# An antibody Fv against an Enterobacter agglomerans fimbrial protein

Target fimbrial protein: MSVKNIPIYSKRTTVVILALSTFAVQPGVHAEQKGDERLVEFHGTLRKKPCHVAGGQDINVQFGNIGINRVDGQRYVKPVPYTLTCDEVNKAWSLGLSIKGIPAGFESTALKTSVAGLGIRILQNGKPLQINAVIPVNYQNPPVLQAVPVREEGTVLSEQDFSLTATLVAAYQ

Starting Fv, with VH and VL each numbered sequentially: VH: EVQLQQSGAELVRPGALVKLSCKASGFSIILYNIHWVKQRPEQGLELIGWINAFEDTTIYDPKFQDKASITADTSSNTAYLQLSSLTSEDTAVYYCARQNNRHLAYWGQGTTLTVSS VL: DIKMTQSPSSMSASLGESVTITCKASRDILLMLSWYQQKPWKSPKTLIYYAEILDDGVPSRFSGSGSGQDYSLTISSLESDDTATYYCLQGLSKPFTFGSGTKLELK

Predicted starting complex, target first:
Amino acid sequence: MSVKNIPIYSKRTTVVILALSTFAVQPGVHAEQKGDERLVEFHGTLRKKPCHVAGGQDINVQFGNIGINRVDGQRYVKPVPYTLTCDEVNKAWSLGLSIKGIPAGFESTALKTSVAGLGIRILQNGKPLQINAVIPVNYQNPPVLQAVPVREEGTVLSEQDFSLTATLVAAYQ
Amino acid sequence: EVQLQQSGAELVRPGALVKLSCKASGFSIILYNIHWVKQRPEQGLELIGWINAFEDTTIYDPKFQDKASITADTSSNTAYLQLSSLTSEDTAVYYCARQNNRHLAYWGQGTTLTVSS
Amino acid sequence: DIKMTQSPSSMSASLGESVTITCKASRDILLMLSWYQQKPWKSPKTLIYYAEILDDGVPSRFSGSGSGQDYSLTISSLESDDTATYYCLQGLSKPFTFGSGTKLELK
Repeated sequence: MSVKNIPIYSKRTTVVILALSTFAVQPGVHAEQKGDERLVEFHGTLRKKPCHVAGGQDINVQFGNIGINRVDGQRYVKPVPYTLTCDEVNKAWSLGLSIKGIPAGFESTALKTSVAGLGIRILQNGKPLQINAVIPVNYQNPPVLQAVPVREEGTVLSEQDFSLTATLVAAYQ
Repeated sequence: EVQLQQSGAELVRPGALVKLSCKASGFSIILYNIHWVKQRPEQGLELIGWINAFEDTTIYDPKFQDKASITADTSSNTAYLQLSSLTSEDTAVYYCARQNNRHLAYWGQGTTLTVSS
Repeated sequence: DIKMTQSPSSMSASLGESVTITCKASRDILLMLSWYQQKPWKSPKTLIYYAEILDDGVPSRFSGSGSGQDYSLTISSLESDDTATYYCLQGLSKPFTFGSGTKLELK
């Protein structure tokens, strides 16, 4: 995280005290738990991320008991109750929102679940949203996100619990 | 702590102009839309309109398009509702509210406006 | 504009009873419905947003449900503190629009 010992030594040089740090550029590792979290950007200035999703808490969407023969991509729709909180806005910045996760093999607008042939379709303002795609958003009027179970045609579902995780990402582009 | 503090009660004559204020604390009004809501005595809530202080844009319910003017002063962190050509139909309590996502999460205490000849 | 039809306009019920208030939108509002409680001479207070999510500090006897155009607020096991007027609000289309309100009185 920290830049480790950046000595600023030269004759007649203004001493710039940079934060003592080890190199802290994160690779593409994410903390993926039930569809949330944002990771940090740092560049040798003291700066916070300007926007957060759900205040750093996991977003939990519970479908409860759903009828295995009733899964049709319309029934059991649930909100994805995310909250954008931005510390700073600027007209020169383009805010993007994406749901990062593993797409279902049978539908690229659905997240893969632990159950073969069962996916969770994500809707933006009532229309299917491509998993991993970045959409532009207005911070003051964020898109409506919903989740709805969908079944691969021809799949016989059995009674069982299901789960999945995804990461909701808000970042300036 | 998020708070919306509204200006005090007003007693005005028909035909006058009044400007109501809503001072925000605990957040900056550039970050959140501020809505204005009217409630006549013993009647329901009516949305007047709202302001996006970041883009300096306003949206009004058509019923209020020619009655209301919503502005904001980001340096004082205050939103304003101006009402013109007042009549007895404008006698009401006026609320300001902060929009969180798609609902009105925080409300001011309301300002009573009485229009009396 | 999206019209919100709220019913009933008023109702009476006894302590401990369960009541249901409904709102119908003129079109699908994608679960963007919120419920507010207003007591006499007070500002409205948020109860529920996203159709079913309780706001912080709201007792669990309040619940919301619905989808599409049809939404309900249920208050189970009524208490005297529940005497108020209740409003729904659609948050999908600007300008947002309120239902006409439901006055709940206890006997």

Every structure and effect reported here comes from computer prediction, not from measurement.

## CDR-H2 and the VL loops

VH Asn52 rests on the target's Gln140, and VH Phe54 on Val89, Asn90, Lys91 and Gln140. VL Leu30 meets Asn125 and Gly126, while VL Tyr50 covers Pro79 and Pro81 and hydrogen-bonds to Tyr82's backbone. With VH asparagine 52 to lysine, VH phenylalanine 54 to tyrosine, VL leucine 30 to asparagine and VL tyrosine 50 to tryptophan, is predicted binding stronger or weaker?

Result: Far weaker. No reliable bound structure emerges, so no swap can be singled out. The starting design remains the incumbent.

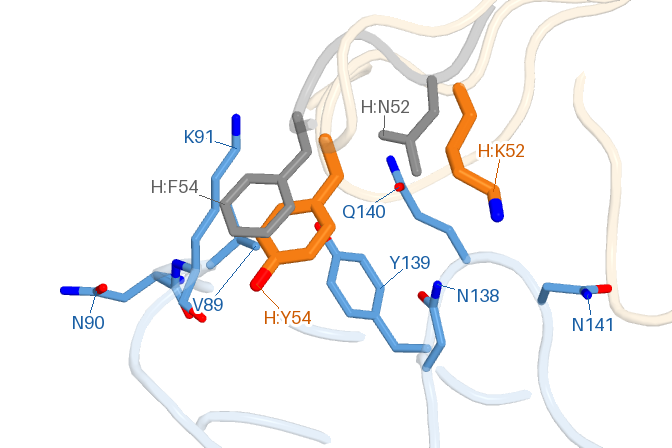
VH phenylalanine 54 to tyrosine and asparagine 52 to lysine near the target's Val89 and Gln140, with old side chains gray, new ones orange and target residues blue. Only one of the repeated predictions is pictured each time, with dashes for its possible hydrogen bonds; the text goes by what most predictions agree on, which may be fewer bonds.

VL Lys94, in CDR-L3, lies against the target's Asn141. Where does VL lysine 94 to leucine stand relative to the incumbent?

Result: Ahead in predicted binding, so it is kept. Leucine only grazes Asn141, which gains a hydrogen bond from VH Gln99, while VH Asn33 loses its bond to Gln140's backbone. The benefit may come through this rearrangement.

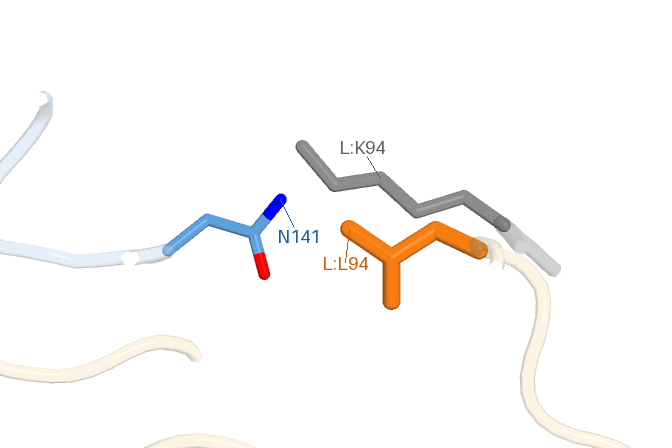
VL lysine 94 to leucine beside the target's Asn141.

VH Phe54 spans the target's Val89, Asn90, Lys91 and Gln140. Does VH phenylalanine 54 to isoleucine make the modelled binder stickier?

Result: No, about equally sticky, and the incumbent stays. Isoleucine reaches only Val89 and Asn90, suggesting that the aromatic ring is dispensable.

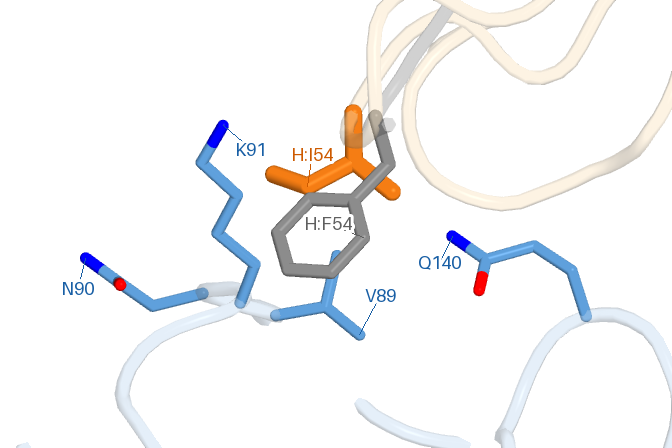
VH phenylalanine 54 to isoleucine near the target's Val89, Asn90, Lys91 and Gln140.

VL Met32, in CDR-L1, touches the target's Val144. Does VL methionine 32 to valine leave predicted binding intact?

Result: Yes, and improves it, giving a new incumbent. Valine still meets Val144. VH Gln99 gains a hydrogen bond to Gln140's backbone, and VL Tyr50 loses its bond to Tyr82. A shorter, less flexible side chain may let the loops settle better.

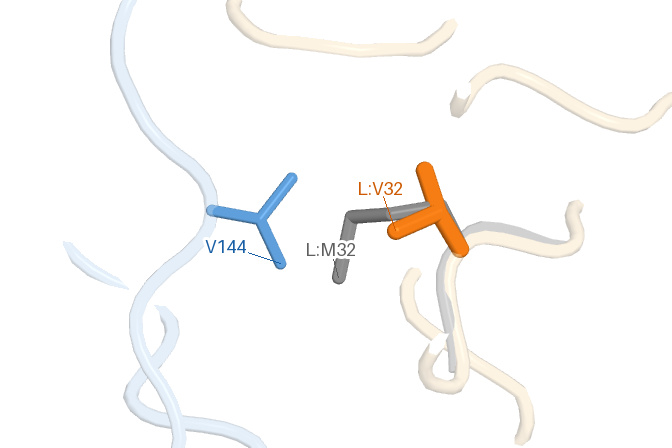
VL methionine 32 to valine beside the target's Val144.

VL Ile53, in CDR-L2, sits on the target's Pro81. Is predicted binding worse after VL isoleucine 53 to valine?

Result: No, about the same, and the swap is not kept. Valine also reaches Pro81, so isoleucine's extra carbon apparently adds little.

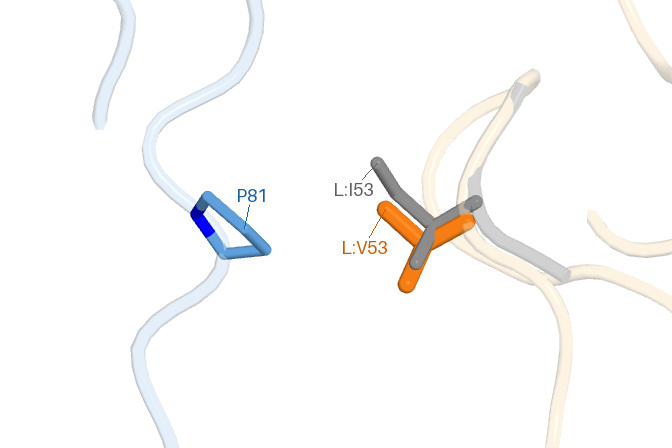
VL isoleucine 53 to valine beside the target's Pro81.

VH Phe54 still covers the target's Val89, Asn90, Lys91 and Gln140. Would VH phenylalanine 54 to lysine give a stronger or weaker predicted binder?

Result: Weaker, so it is dropped. Lysine touches just Val89 and Lys91. VH Ile30 loses Val89, VH Leu31 loses Asp87, and VH Glu55 loses its hydrogen bond to Asn138. Since isoleucine is tolerated, placing a positive charge beside Lys91 is a plausible cause.

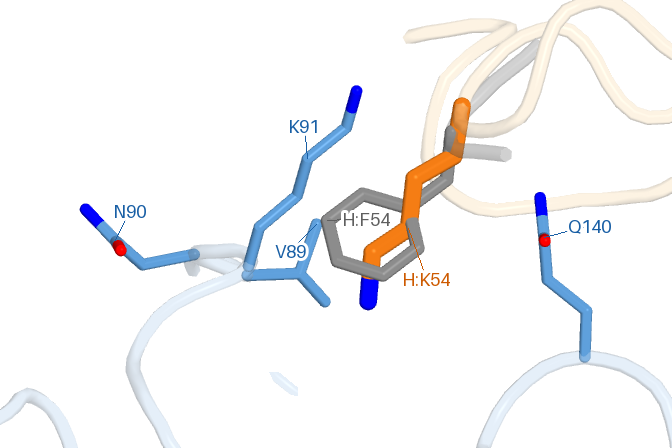
VH phenylalanine 54 to lysine near the target's Val89, Asn90, Lys91 and Gln140.

VL Tyr50 lies across the target's Pro79 and Pro81. Where does VL tyrosine 50 to methionine place in predicted binding?

Result: Level with the incumbent, which stays. Methionine holds only Pro79, so partial nonpolar cover of these prolines seems sufficient.

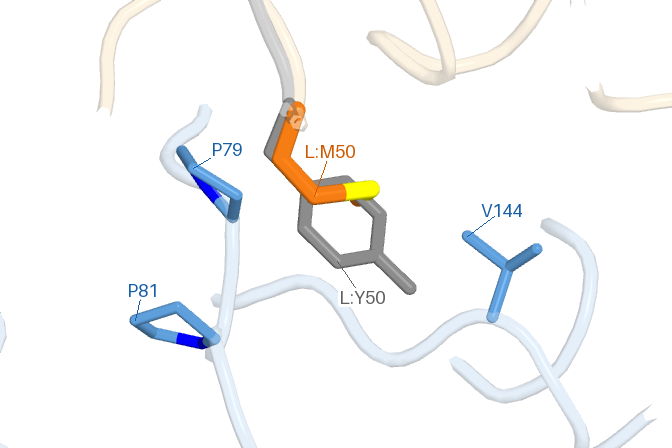
VL tyrosine 50 to methionine near the target's Pro79, Pro81 and Val144.

## CDR-H1, CDR-H3 and their neighbours

VH Ile30 touches the target's Val89, and its backbone hydrogen-bonds to Gln140. Is VH isoleucine 30 to glutamate expected to make the binder stickier?

Result: No, about as sticky, and it is not adopted. The Val89 contact goes, but the backbone bond survives and is probably what matters here.

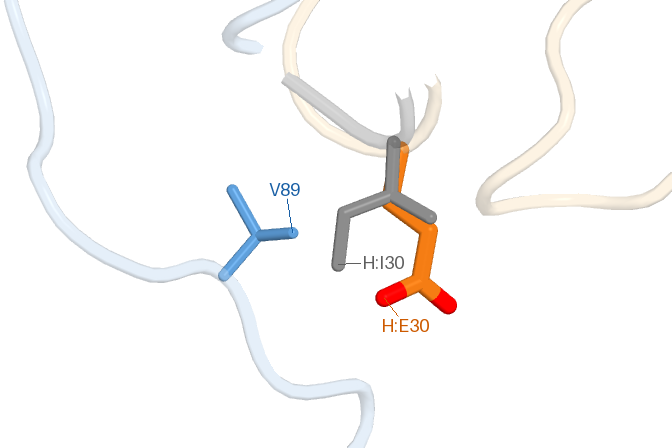
VH isoleucine 30 to glutamate beside the target's Val89.

VH Gln99, in CDR-H3, hydrogen-bonds to the target's Asn141 and Gln140's backbone. Does predicted binding survive VH glutamine 99 to histidine intact?

Result: No, it is impaired, and glutamine stays. Histidine merely brushes Gln140. VH Asn101 trades its Tyr82 backbone bond and Pro142 contact for Thr83, and VH Ile30 loses Val89. A rigid ring probably cannot reproduce the flexible amide's bonding geometry.

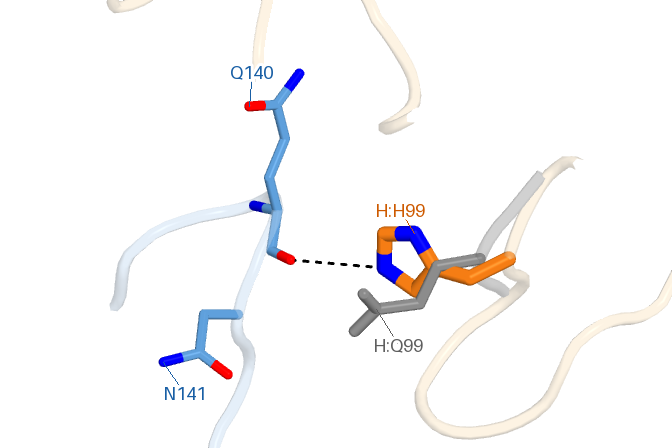
VH glutamine 99 to histidine near the target's Gln140 and Asn141.

VH Ile30 contacts the target's Val89 and Gln140, and VH Leu31 covers Asp87, Glu88, Val89 and Tyr139. VL Leu31 meets Val77, Lys78 and Pro79, and VL Val32 meets Val144. Is predicted binding worse after VH isoleucine 30 to threonine, VH leucine 31 to lysine, VL leucine 31 to glycine and VL valine 32 to glutamine?

Result: Yes, worse, and none is kept. VH Thr30 retains only the backbone bond, VH Lys31 trades Asp87 and Glu88 for a bond to Cys86's backbone, and VL Gln32 still touches Val144. VL Gly31 abandons leucine's patch, a plausible cost that is not tested alone.

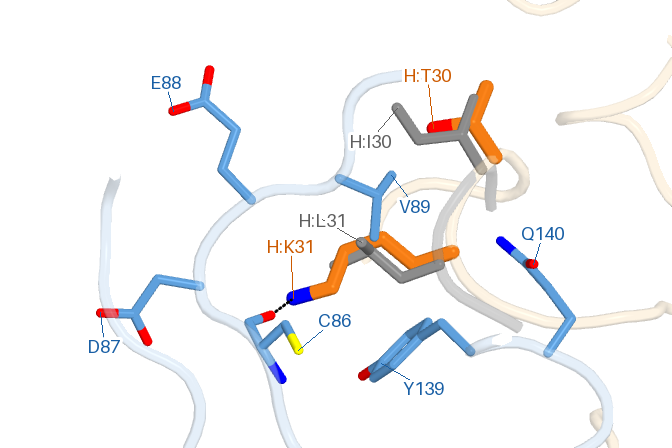
VH leucine 31 to lysine and isoleucine 30 to threonine near the target's Cys86, Val89, Tyr139 and Gln140.

VH Asn52, in CDR-H2, rests against the target's Gln140. Does VH asparagine 52 to phenylalanine strengthen or weaken computed binding?

Result: It weakens it, so asparagine stays. The ring touches Gln140, and VH Leu31 gains a backbone bond to Tyr139. However, VH Ile30 loses both Val89 and Gln140, and VH Tyr32 loses its hydrogen bond to Tyr139. The bulk probably displaces CDR-H1.

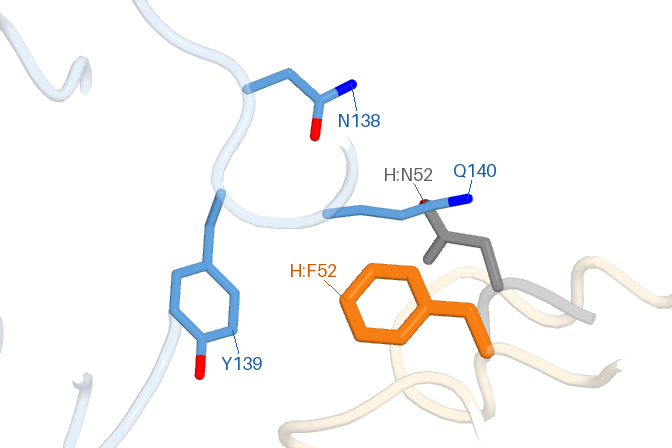
VH asparagine 52 to phenylalanine near the target's Asn138, Tyr139 and Gln140.

## Across the VH and VL surfaces

VH Ile30 contacts the target's Val89 and Gln140, VH Phe54 those residues plus Asn90 and Lys91, and VL Ile53 Pro81. VH Thr58 makes no lasting contact. Where does a variant combining VH isoleucine 30 to threonine, VH phenylalanine 54 to leucine, VH threonine 58 to serine and VL isoleucine 53 to valine stand?

Result: Ahead in predicted binding, and all four carry forward. VH Thr30 keeps the backbone bond, VH Leu54 meets Val89 and Lys91, VL Val53 holds Pro81, and VH Ser58 stays clear. VH Glu55 exchanges its Asn138 bond for contact with Lys91. These shifts do not clearly explain the gain or credit any one swap.

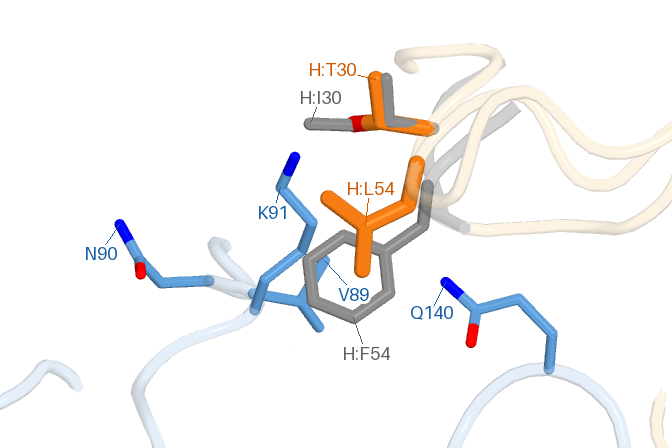
VH phenylalanine 54 to leucine and isoleucine 30 to threonine near the target's Val89, Lys91 and Gln140.

VH Glu55 touches the target's Lys91, VL Val32 touches Val144, and VL Tyr50 covers Pro79 and Pro81, which framework VL Tyr49 skims. Do VH glutamate 55 to leucine, VL valine 32 to isoleucine, VL tyrosine 49 to serine and VL tyrosine 50 to leucine make the modelled binder stickier?

Result: No, much less sticky, and the incumbent stays. The new side chains keep their partners, except VL Ser49. VH Asn101 loses Pro142 and VL Val53 loses Pro81. Removing both tyrosines may undermine loop support, but the cause is uncertain.

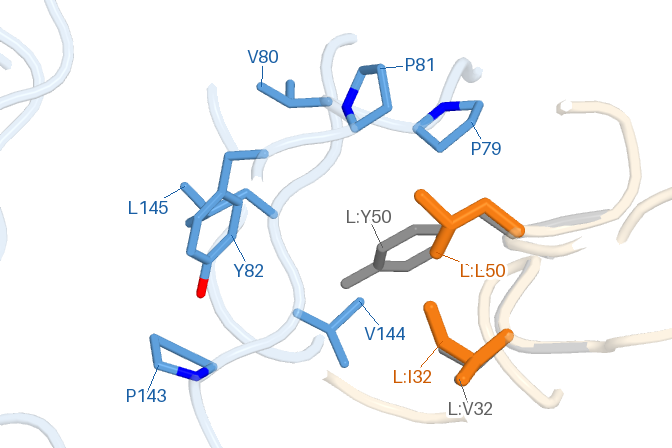
VL tyrosine 50 to leucine and valine 32 to isoleucine near the target's Pro79, Pro81 and Val144.

VH Thr30 bonds to the target's Gln140, VH Leu31 covers Asp87 to Val89 and Tyr139, and VH Asn52 now just grazes Asn138 and Gln140. VH Asn101 bonds to Tyr82's backbone and touches Pro142. Is predicted binding intact after four VH swaps: threonine 30 to isoleucine, leucine 31 to lysine, asparagine 52 to aspartate and asparagine 101 to glutamine?

Result: Yes, essentially untouched, and the incumbent stays. VH Ile30 regains Val89, VH Lys31 bonds to the Cys86 and Asp87 backbones, and VH Asp52 grazes Gln140. VH Gln101 keeps Pro142, adds Thr83 and bonds to Leu84's backbone instead. Gains and losses may cancel.

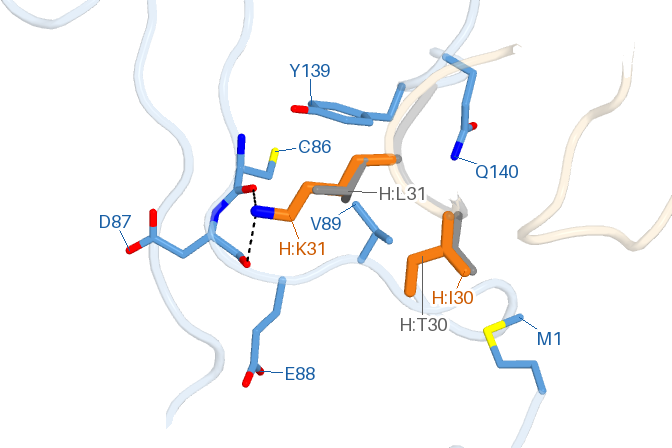
VH leucine 31 to lysine and threonine 30 to isoleucine near the target's Cys86, Asp87, Val89 and Gln140.

VH Leu31 and VH Leu54 share the target's Val89, the latter also touching Lys91. VH Asn33 brushes Gln140 and Asn141, where VH Gln99 hydrogen-bonds. Is predicted binding worse after VH leucine 31 to histidine, asparagine 33 to leucine, leucine 54 to serine and glutamine 99 to tyrosine?

Result: Yes, much worse, and all are dropped. VH His31 bonds to Cys86 and Tyr139, VH Leu33 touches Gln140, and VH Ser54 retains just a backbone bond to Lys91. VH Tyr99 loses glutamine's bonds, and VH Asn101 again leaves Tyr82 and Pro142. This echoes histidine at VH 99, though the other swaps may contribute.

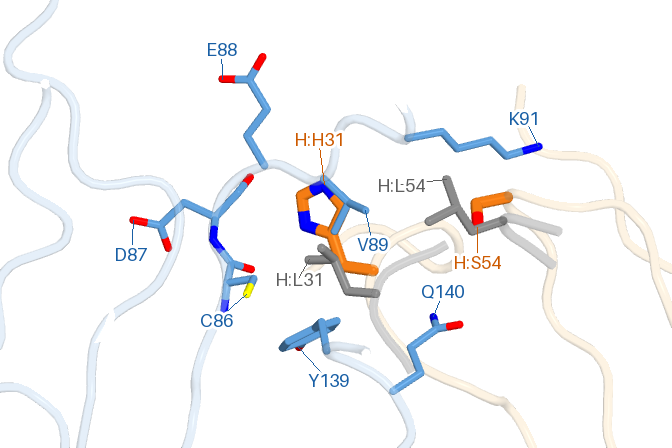
VH leucine 31 to histidine and leucine 54 to serine near the target's Cys86, Val89, Lys91 and Tyr139.

VH Leu31 covers the target's Asp87 to Val89 and Tyr139. VH Asn33 skims Gln140 and Asn141, and VL Tyr49 skims Pro81. VH Arg102 hydrogen-bonds to Asn141 and Pro142's backbone and touches Val144. Would VH leucine 31 to tyrosine, VH asparagine 33 to histidine, VH arginine 102 to serine and VL tyrosine 49 to tryptophan give stronger or weaker predicted binding?

Result: Far weaker, and the incumbent stays. No dependable complex is predicted. Losing arginine's reach and adding bulky rings are both plausible, unseparated causes.

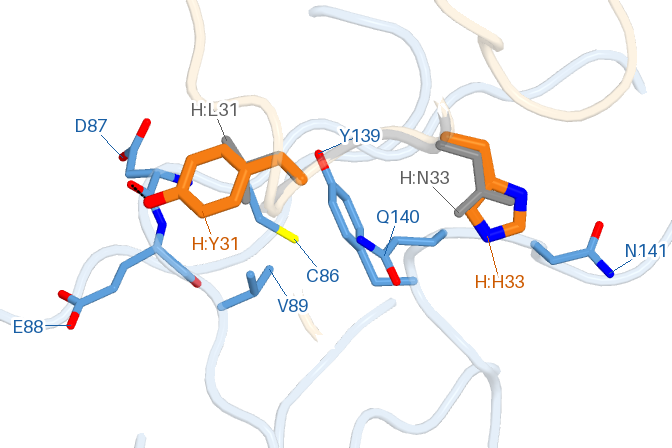
VH leucine 31 to tyrosine and asparagine 33 to histidine near the target's Asp87, Val89, Tyr139 and Gln140.

## What this target wants

The best design carries VH Thr30, Leu54 and Ser58 with VL Val32, Val53 and Leu94. It is predicted to bind far better than the start, with moderate confidence in its interface.

Final sequence: VH: EVQLQQSGAELVRPGALVKLSCKASGFSITLYNIHWVKQRPEQGLELIGWINALEDTSIYDPKFQDKASITADTSSNTAYLQLSSLTSEDTAVYYCARQNNRHLAYWGQGTTLTVSS VL: DIKMTQSPSSMSASLGESVTITCKASRDILLVLSWYQQKPWKSPKTLIYYAEVLDDGVPSRFSGSGSGQDYSLTISSLESDDTATYYCLQGLSLPFTFGSGTKLELK

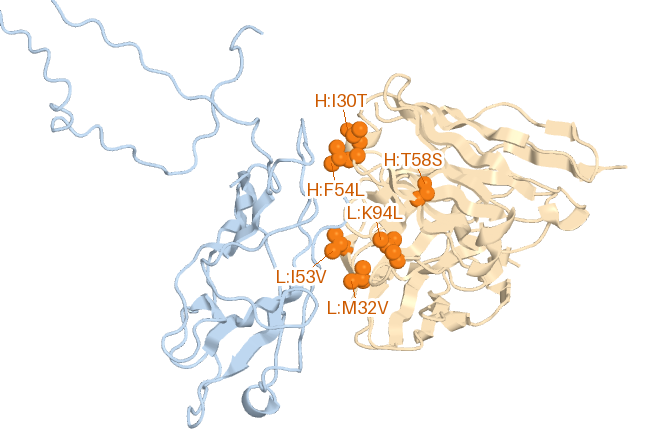
The final complex, with the target pale blue, the binder pale orange and side chains that differ from the start as orange spheres.

The predictions favor hydrogen bonding along the target's Gln140 to Pro142, supplied by VH Gln99, VH Arg102 and the backbone of VH 30, whose side chain can vary. An amide at VH 101 reaches the backbone around Tyr82.

Around this polar core, they favor nonpolar side chains: leucines at VH 31 and 54 on Val89, compact valine at VL 32 on Val144, and VL Leu31, Tyr50 and Val53 along Val77 to Pro81. Leucine beats lysine at VL 94. VL Glu52 forms a salt bridge with the target's Lys78, though its worth is untested.

They disfavor rings at VH 99, bulk at VH 52 and positive charge at VH 54. Removing VH Arg102, VL Leu31 or both VL Tyr49 and Tyr50 also looks risky, though that evidence comes only from combined swaps.